Designing a minibinder for a Streptosporangiales acyl carrier protein

Target, an acyl carrier protein from Streptosporangiales: MAEPRLTYEELAEIVARCTGVTVEPAALEPPTVRFEELDVDSLGVLSIVAELERRHRLVLGPDAEDTTTPRELLNLVNDLAANGE

Starting binder: NKKKKEKKEKKRYKYRAGKFEKFFKKFAKERKKKKIKIEDIVDKISKVFPNISPEQRQEIYDLLEALDDEDPDDEKVKEIISALLDILKKLAD

Here is the predicted structure of the unmutated complex.
């Protein structure tokens, strides 16, 4: 049984560590909430992706760096973890 | 598999360079409206490129300060952004 490797709690922690923006994990869940609305700019997204790649030993690539919502990024990470063992 | 990973990483730099350029142009345009701390920018770049040296951090800081504190004309802005991108290109290597 595969468990998701990335949770919204962990993603919120990484957002705070990489960008200084404190968000509740629940605030990241809606599919319509964009990084821009959370005061996370494109440089912030790049730093978050770099941390995710390091922490989870993944290569996320431009698809992750082009995500506009935290849900999209979380799904991308978890899809790769489930498929790419 | 190795060849695929190397090819993806080379293409990734091209995507990142465009994102950095857009960021620096936006910073230069909006710097007086938003209180963006240059240290925060350098810290984020350091997370993307953890191999960055203290000398490279200082170089990036000084270039961003020139965009922030001076009122440079369009040609000077282009020069500063080009210098920033050159440093980041070396870091991606």
């Amino acid at each position: 049984m595969a468990e998701p490797r990335l949770t919204y709690e962990e993603l919120a922690e990484i957002v705070a560590r990489c960008t200084g923006v404190t968000v509740e994990p629940a605030a990241l869940e809606p599919p319509t909430v964009r990084f821009e609305e959370l005061d996370v700019d494109s440089l912030g997204v790049l730093s978050i992706v770099a941390e995710l790649e390091r922490r989870h030993r993944l290569v996320l690539g431009p698809d992750a760096e082009d995500t506009t919502t935290p849900r999209e990024l979380l799904n991308l990470v978890n899809d790769l973890a489930a498929n790419g063992e | 598999n190795k060849k695929k990973k190397e090819k993806k990483e080379k293409k990734r730099y091209k995507y990142r360079a465009g994102k950095f350029e857009k960021f620096f142009k936006k910073f230069a345009k909006e710097r007086k409206k938003k209180k963006i701390k240059i240290e925060d920018i350098v810290d984020k770049i350091s997370k993307v490129f953890p191999n960055i040296s203290p000398e490279q951090r200082q170089e990036i800081y000084d270039l961003l300060e020139a965009l922030d504190d001076e009122d440079p004309d369009d040609e000077k802005v282009k020069e500063i952004i080009s210098a920033l991108l050159d440093i980041l290109k070396k870091l991606a290597d």

All structures and binding effects here are predictions drawn from computer models, and none has been measured.

1. How does binding shift, if at all, with the K19N+K44T mutant? Prediction: It shifts downward. In the starting binder, K19 on helix 1 rests against target L46 and E65 and hydrogen-bonds to the E65 backbone. K44 on helix 2 touches target T19, L43 and G44 and forms a salt bridge with D41. The shorter replacements may not reach these partners, though the mutant's placement is too uncertain to tell.

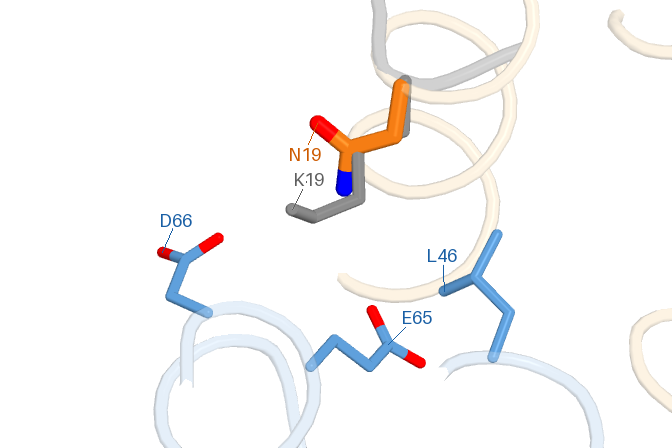
K19N overlaid on the earlier pose near target L46, E65 and D66, with the old side chain gray, the new one orange and target residues blue. Throughout, dashed lines are the polar contacts of just the one model drawn; the text follows the consensus of the predictions, so the two can differ.

2. Could R16H+K19W+I41M cost the binder some of its grip? Prediction: Yes, the grip loosens sharply, and no reliable pose emerges. Binder R16 and K19 both meet target E65, while I41 only grazes target L43. Removing two positive charges beside a glutamate is a plausible cause.

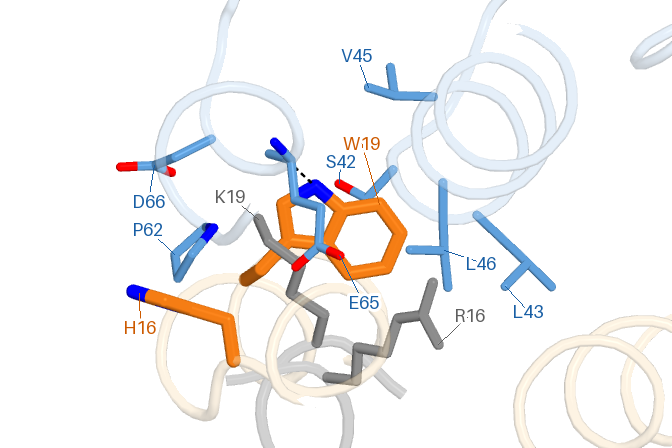
K19W and R16H with target L43, L46, P62, E65 and D66.

3. What would you expect from R12Y+F20E? Prediction: Expect much weaker binding, likely. On helix 1, R12 pairs with target E53 and E65, and F20 lies against target L43 and L46. The mutant has no dependable pose, but it gives up a positive charge and puts an acid where two leucines offer it no partner.

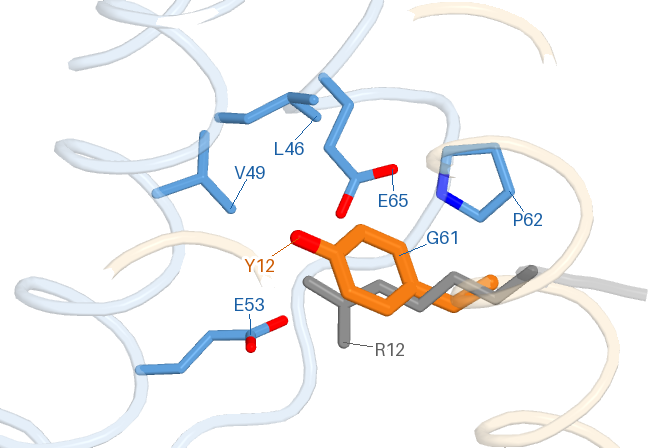
R12Y overlaid on the earlier pose near target E53, G61 and E65.

4. How does K19R+F23H affect the favorability of binding? Prediction: It goes far down. Arginine keeps the charge of binder K19 but has a bulkier tip, and histidine is more polar than F23, which sits against target D41 and L43. Without a trustworthy model of the complex, either swap could be responsible.

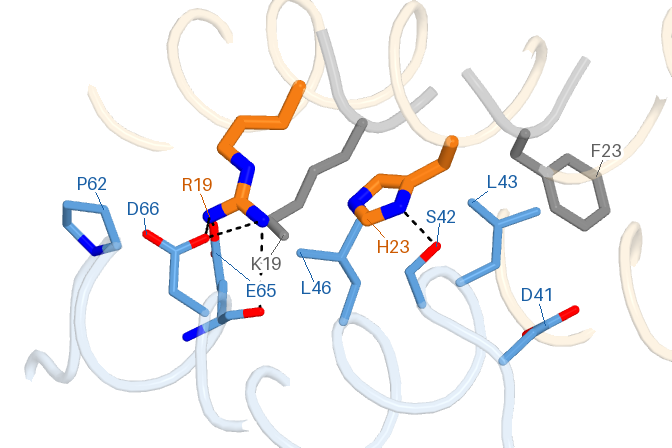
K19R and F23H with target D41, L43, L46 and E65.

5. Does D43H reduce binding? Prediction: No, it increases it. Binder D43, on helix 2, has no lasting contact, whereas histidine hydrogen-bonds to the backbone of target R17 and leans on C18. Binder K44 also gains target S47, and K47 gains a backbone hydrogen bond with target R54. The ring seems to supply a new foothold, and this mutant becomes the running best.

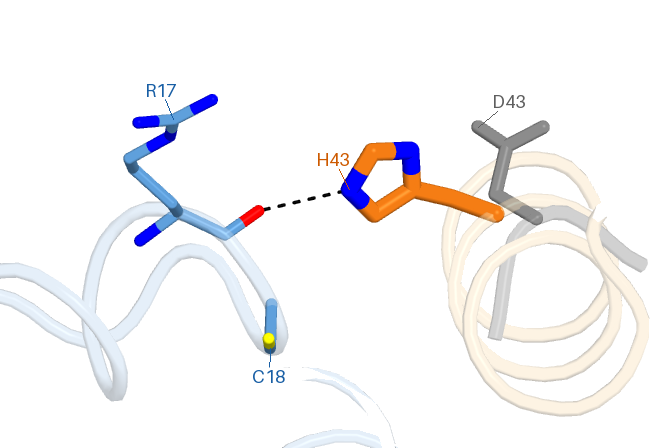
D43H with target R17 and C18.

6. How does F23L+K47R rate as a modification? Prediction: Very harmful, most likely. Binder K47 touches target C18 and S47 and pairs with E51, but also lies near the positive R17. Arginine would keep that repulsion, while leucine at 23 offers target L43 less surface. Both ideas are tentative, since the mutant cannot be placed reliably.

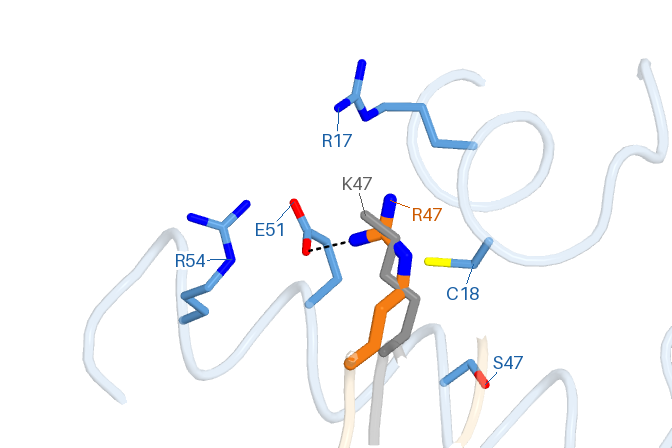
K47R with target R17, C18, S47, E51 and R54.

7. Which way does binding shift with F20M+K44H? Prediction: It shifts steeply downward, leaving no convincing pose. Methionine keeps binder position 20 greasy beside target L43 and L46, but changes its shape. A histidine ring may fit poorly where the flexible K44 runs past target T19, L43, G44 and S47 to pair with D41.

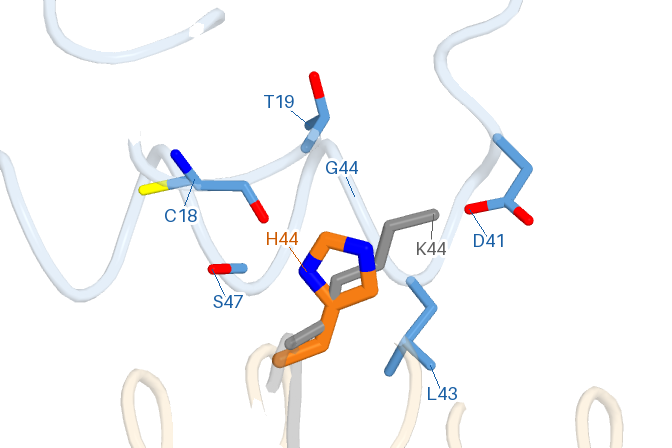
K44H with target T19, D41, L43, G44 and S47.

8. Could K47R+V48A cost the binder some grip? Prediction: Yes, the grip loosens greatly, and the pose is unresolved. Binder V48, on helix 2, nestles against target L46 and S47, and alanine would cover less of them. K47R now appears in two large setbacks, which casts suspicion on it without isolating it.

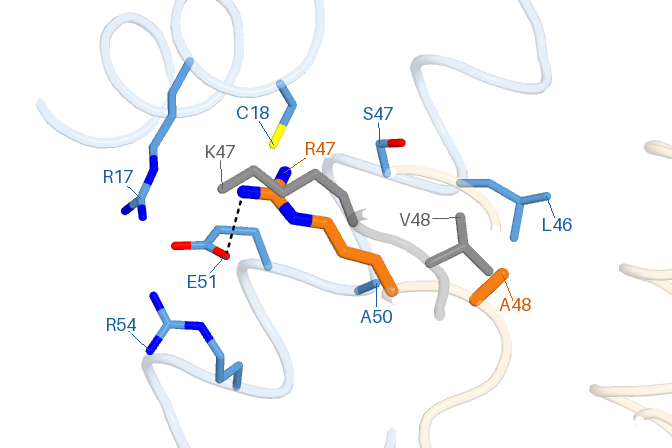
K47R and V48A with target R17, L46, S47 and E51.

9. What would you expect if F20W+I45V were applied? Prediction: Expect far weaker binding, likely. Binder F20 and I45 both touch target L43, one from each helix. Enlarging one while trimming the other may spoil the fit around that leucine, though no credible pose is available to confirm it.

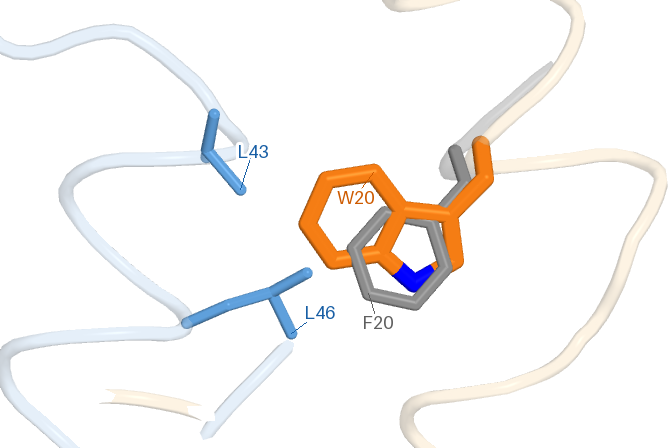
F20W overlaid on the earlier pose near target L43 and L46.

10. How is the favorability of binding affected by F20L+I41T+V48F? Prediction: It drops a long way, with no settled pose. The three original binder residues together cover target L43, L46 and S47. Threonine brings a hydroxyl to this largely greasy patch, and phenylalanine may be too bulky for position 48.

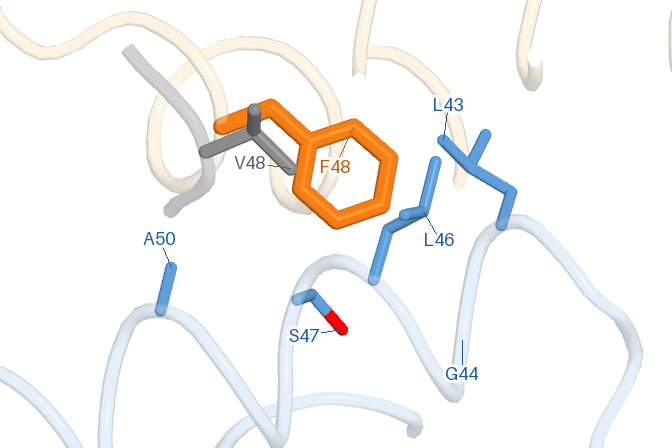
V48F overlaid on the earlier pose near target L43, L46 and S47.

11. Does F27A+V48I reduce binding? Prediction: No, it increases it. Binder position 27, on helix 1, makes no persistent contact before or after. I48 keeps valine's contacts with target L46 and S47 and, one carbon larger, also reaches L43. That is the likelier source of the gain, though neither swap is tried alone. Both enter the running best.

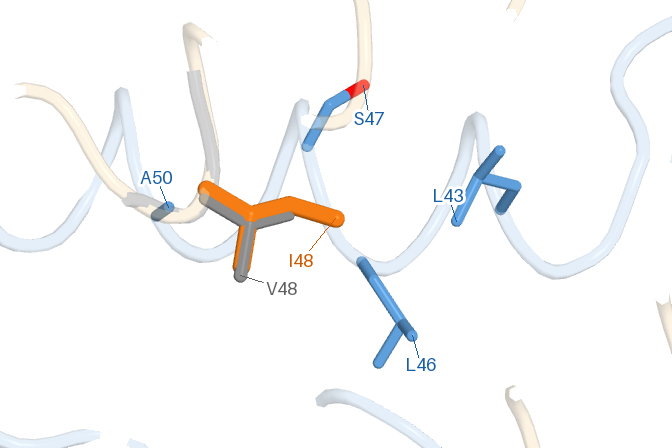
V48I with target L43, L46, S47 and A50.

12. How would you rate K44Q+K47I? Prediction: Beneficial, most likely. Binder Q44 gives up the salt bridge to target D41 but hydrogen-bonds to the C18 backbone and touches L43 and S47. I47 lies against target C18 and S47 without placing a positive charge near R17. Although binder I48 slips off target L43, neutral side chains seem to suit this stretch, and the pair joins the running best.

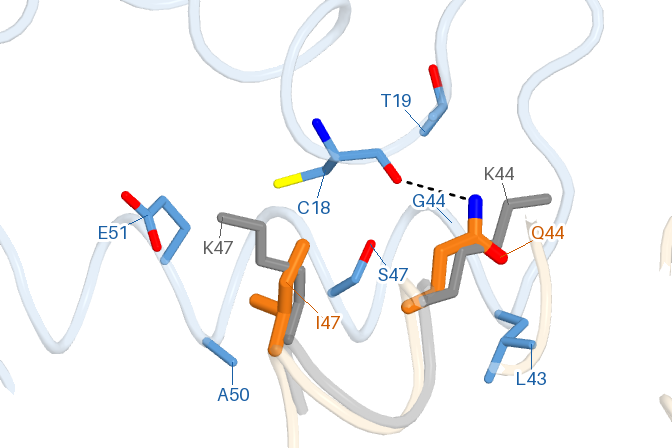
K44Q and K47I with target C18, L43, S47 and E51.

13. How does binding shift with F20G+I48Q? Prediction: It shifts far downward, and the binder's position becomes uncertain. Glycine removes the side chain covering target L43 and L46 and can weaken a helix. Glutamine puts a polar amide where I48 meets target L46 and S47. Both plausibly erode the hydrophobic center of the interface.

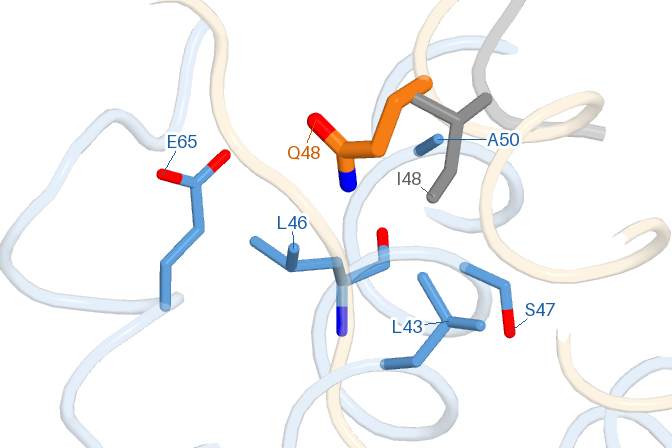
I48Q overlaid on the earlier pose near target L43, L46 and S47.

14. Could F23W+K34D cost the binder some grip? Prediction: Yes, the grip loosens. Binder W23 stays on target L43 and hydrogen-bonds to D41, while the loop swap at 34 ends a faint contact with target D39. Elsewhere, binder R16, I47 and I48 gain target E53, E51 and L43, respectively, but Y15 no longer presses on D66, nor F20 on L46. These mixed changes do not clearly explain the decline.

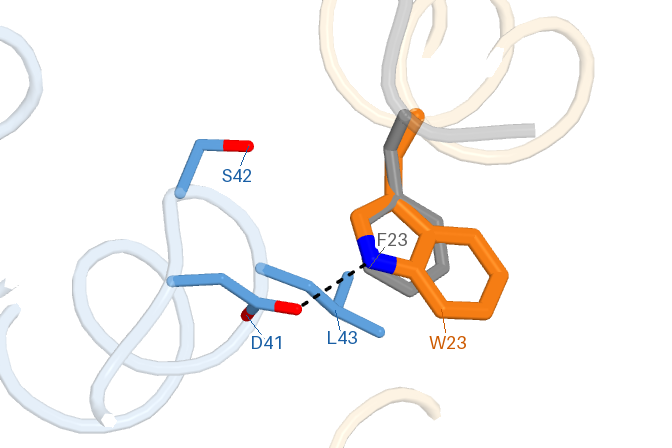
F23W with target D41, S42 and L43.

15. What would you expect from Q44G+I48R? Prediction: Expect much weaker binding, likely. Glycine cannot make Q44's side-chain contacts around target C18, L43 and S47, and arginine brings a long, charged group up to target L46. No firm pose results, so the damage cannot be divided between them.

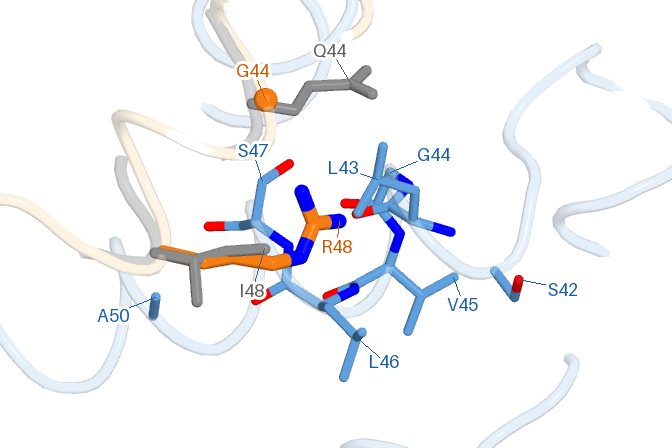
I48R and Q44G overlaid on the earlier pose near target L43, L46 and S47.

16. How does Y15R+F20V+D40T affect the favorability of binding? Prediction: It goes up. On helix 1, R15 keeps tyrosine's contact with target P62 and trades a hydrogen bond to D66 for a salt bridge with E65. V20 retains only target L43, and T40 on helix 2 just brushes target T19, as aspartate did. Binder R16 gains target L46 and E53, and I47 gains E51, while R12 loses both salt bridges and K19 its hydrogen bond to the E65 backbone. The rearranged charge pairs may account for the gain, and all three swaps pass into the running best.

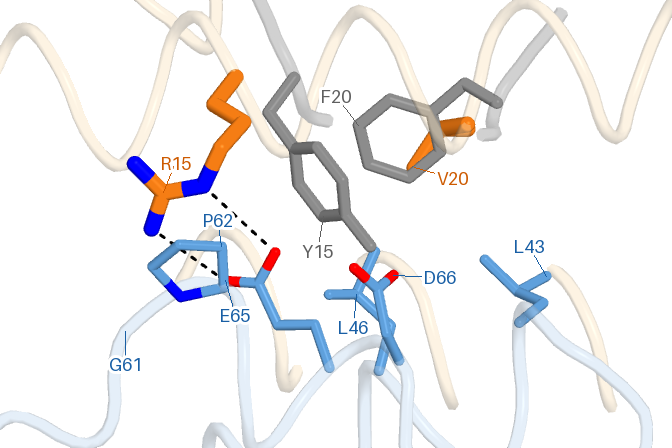
Y15R and F20V with target L43, L46, P62, E65 and D66.

17. Does R15E+K34A+I41V reduce binding? Prediction: Yes, it reduces it. Binder E15 loses both target P62 and the salt bridge to E65, although R12 recovers target E53. Position 34 has no stable contact either way, and V41 still touches target L43. The charge reversal beside an acidic patch is the most plausible cause.

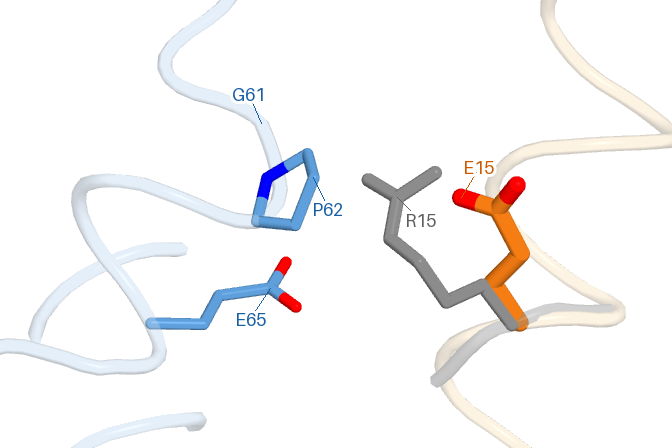
R15E with target G61, P62 and E65.

The best design overall is mutant 16, carrying Y15R+F20V+F27A+D40T+D43H+K44Q+K47I+V48I. It is predicted to bind far better than the starting binder, and its modelled interface is well defined.

Final binder: NKKKKEKKEKKRYKRRAGKVEKFFKKAAKERKKKKIKIETIVHQISIIFPNISPEQRQEIYDLLEALDDEDPDDEKVKEIISALLDILKKLAD

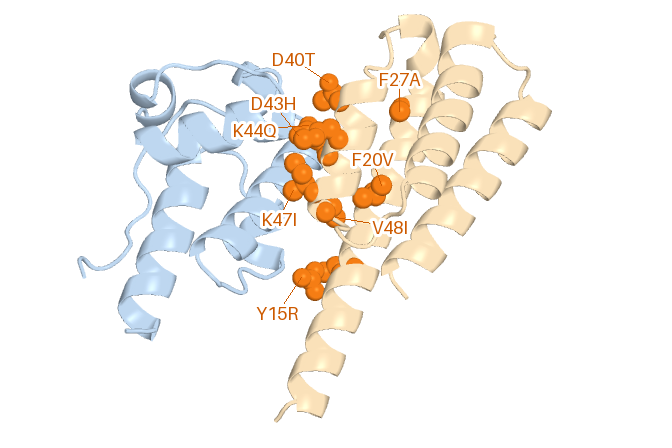
The final complex, with the target pale blue, the binder pale orange and side chains that differ from the start as orange spheres.

What does this target want from a binder? The predictions favor hydrophobic cover for target L43, supplied by binder V20, F23, I41 and I48, with I48 also reaching L46 and S47. Medium-sized branched side chains suit position 48. Position 20 need not be aromatic, yet valine is the only replacement there to appear in an improved mutant.

On helix 1, they favor positive side chains at 15, 16 and 19, facing target E53, E65 and D66, while binder K37 in the loop pairs with target D39. On helix 2, they favor histidine at 43 and glutamine at 44, which hydrogen-bond to the backbone of target R17 and C18, and a nonpolar isoleucine at 47.

The predictions lean against acids at binder positions 15 and 20, glycine at 20 or 44, arginine at 47, replacing K19 or F23, and tiny, aromatic or polar side chains at 48. These cautions all come from combined swaps, so each is less certain than the predicted benefit of D43H, the only swap tried alone.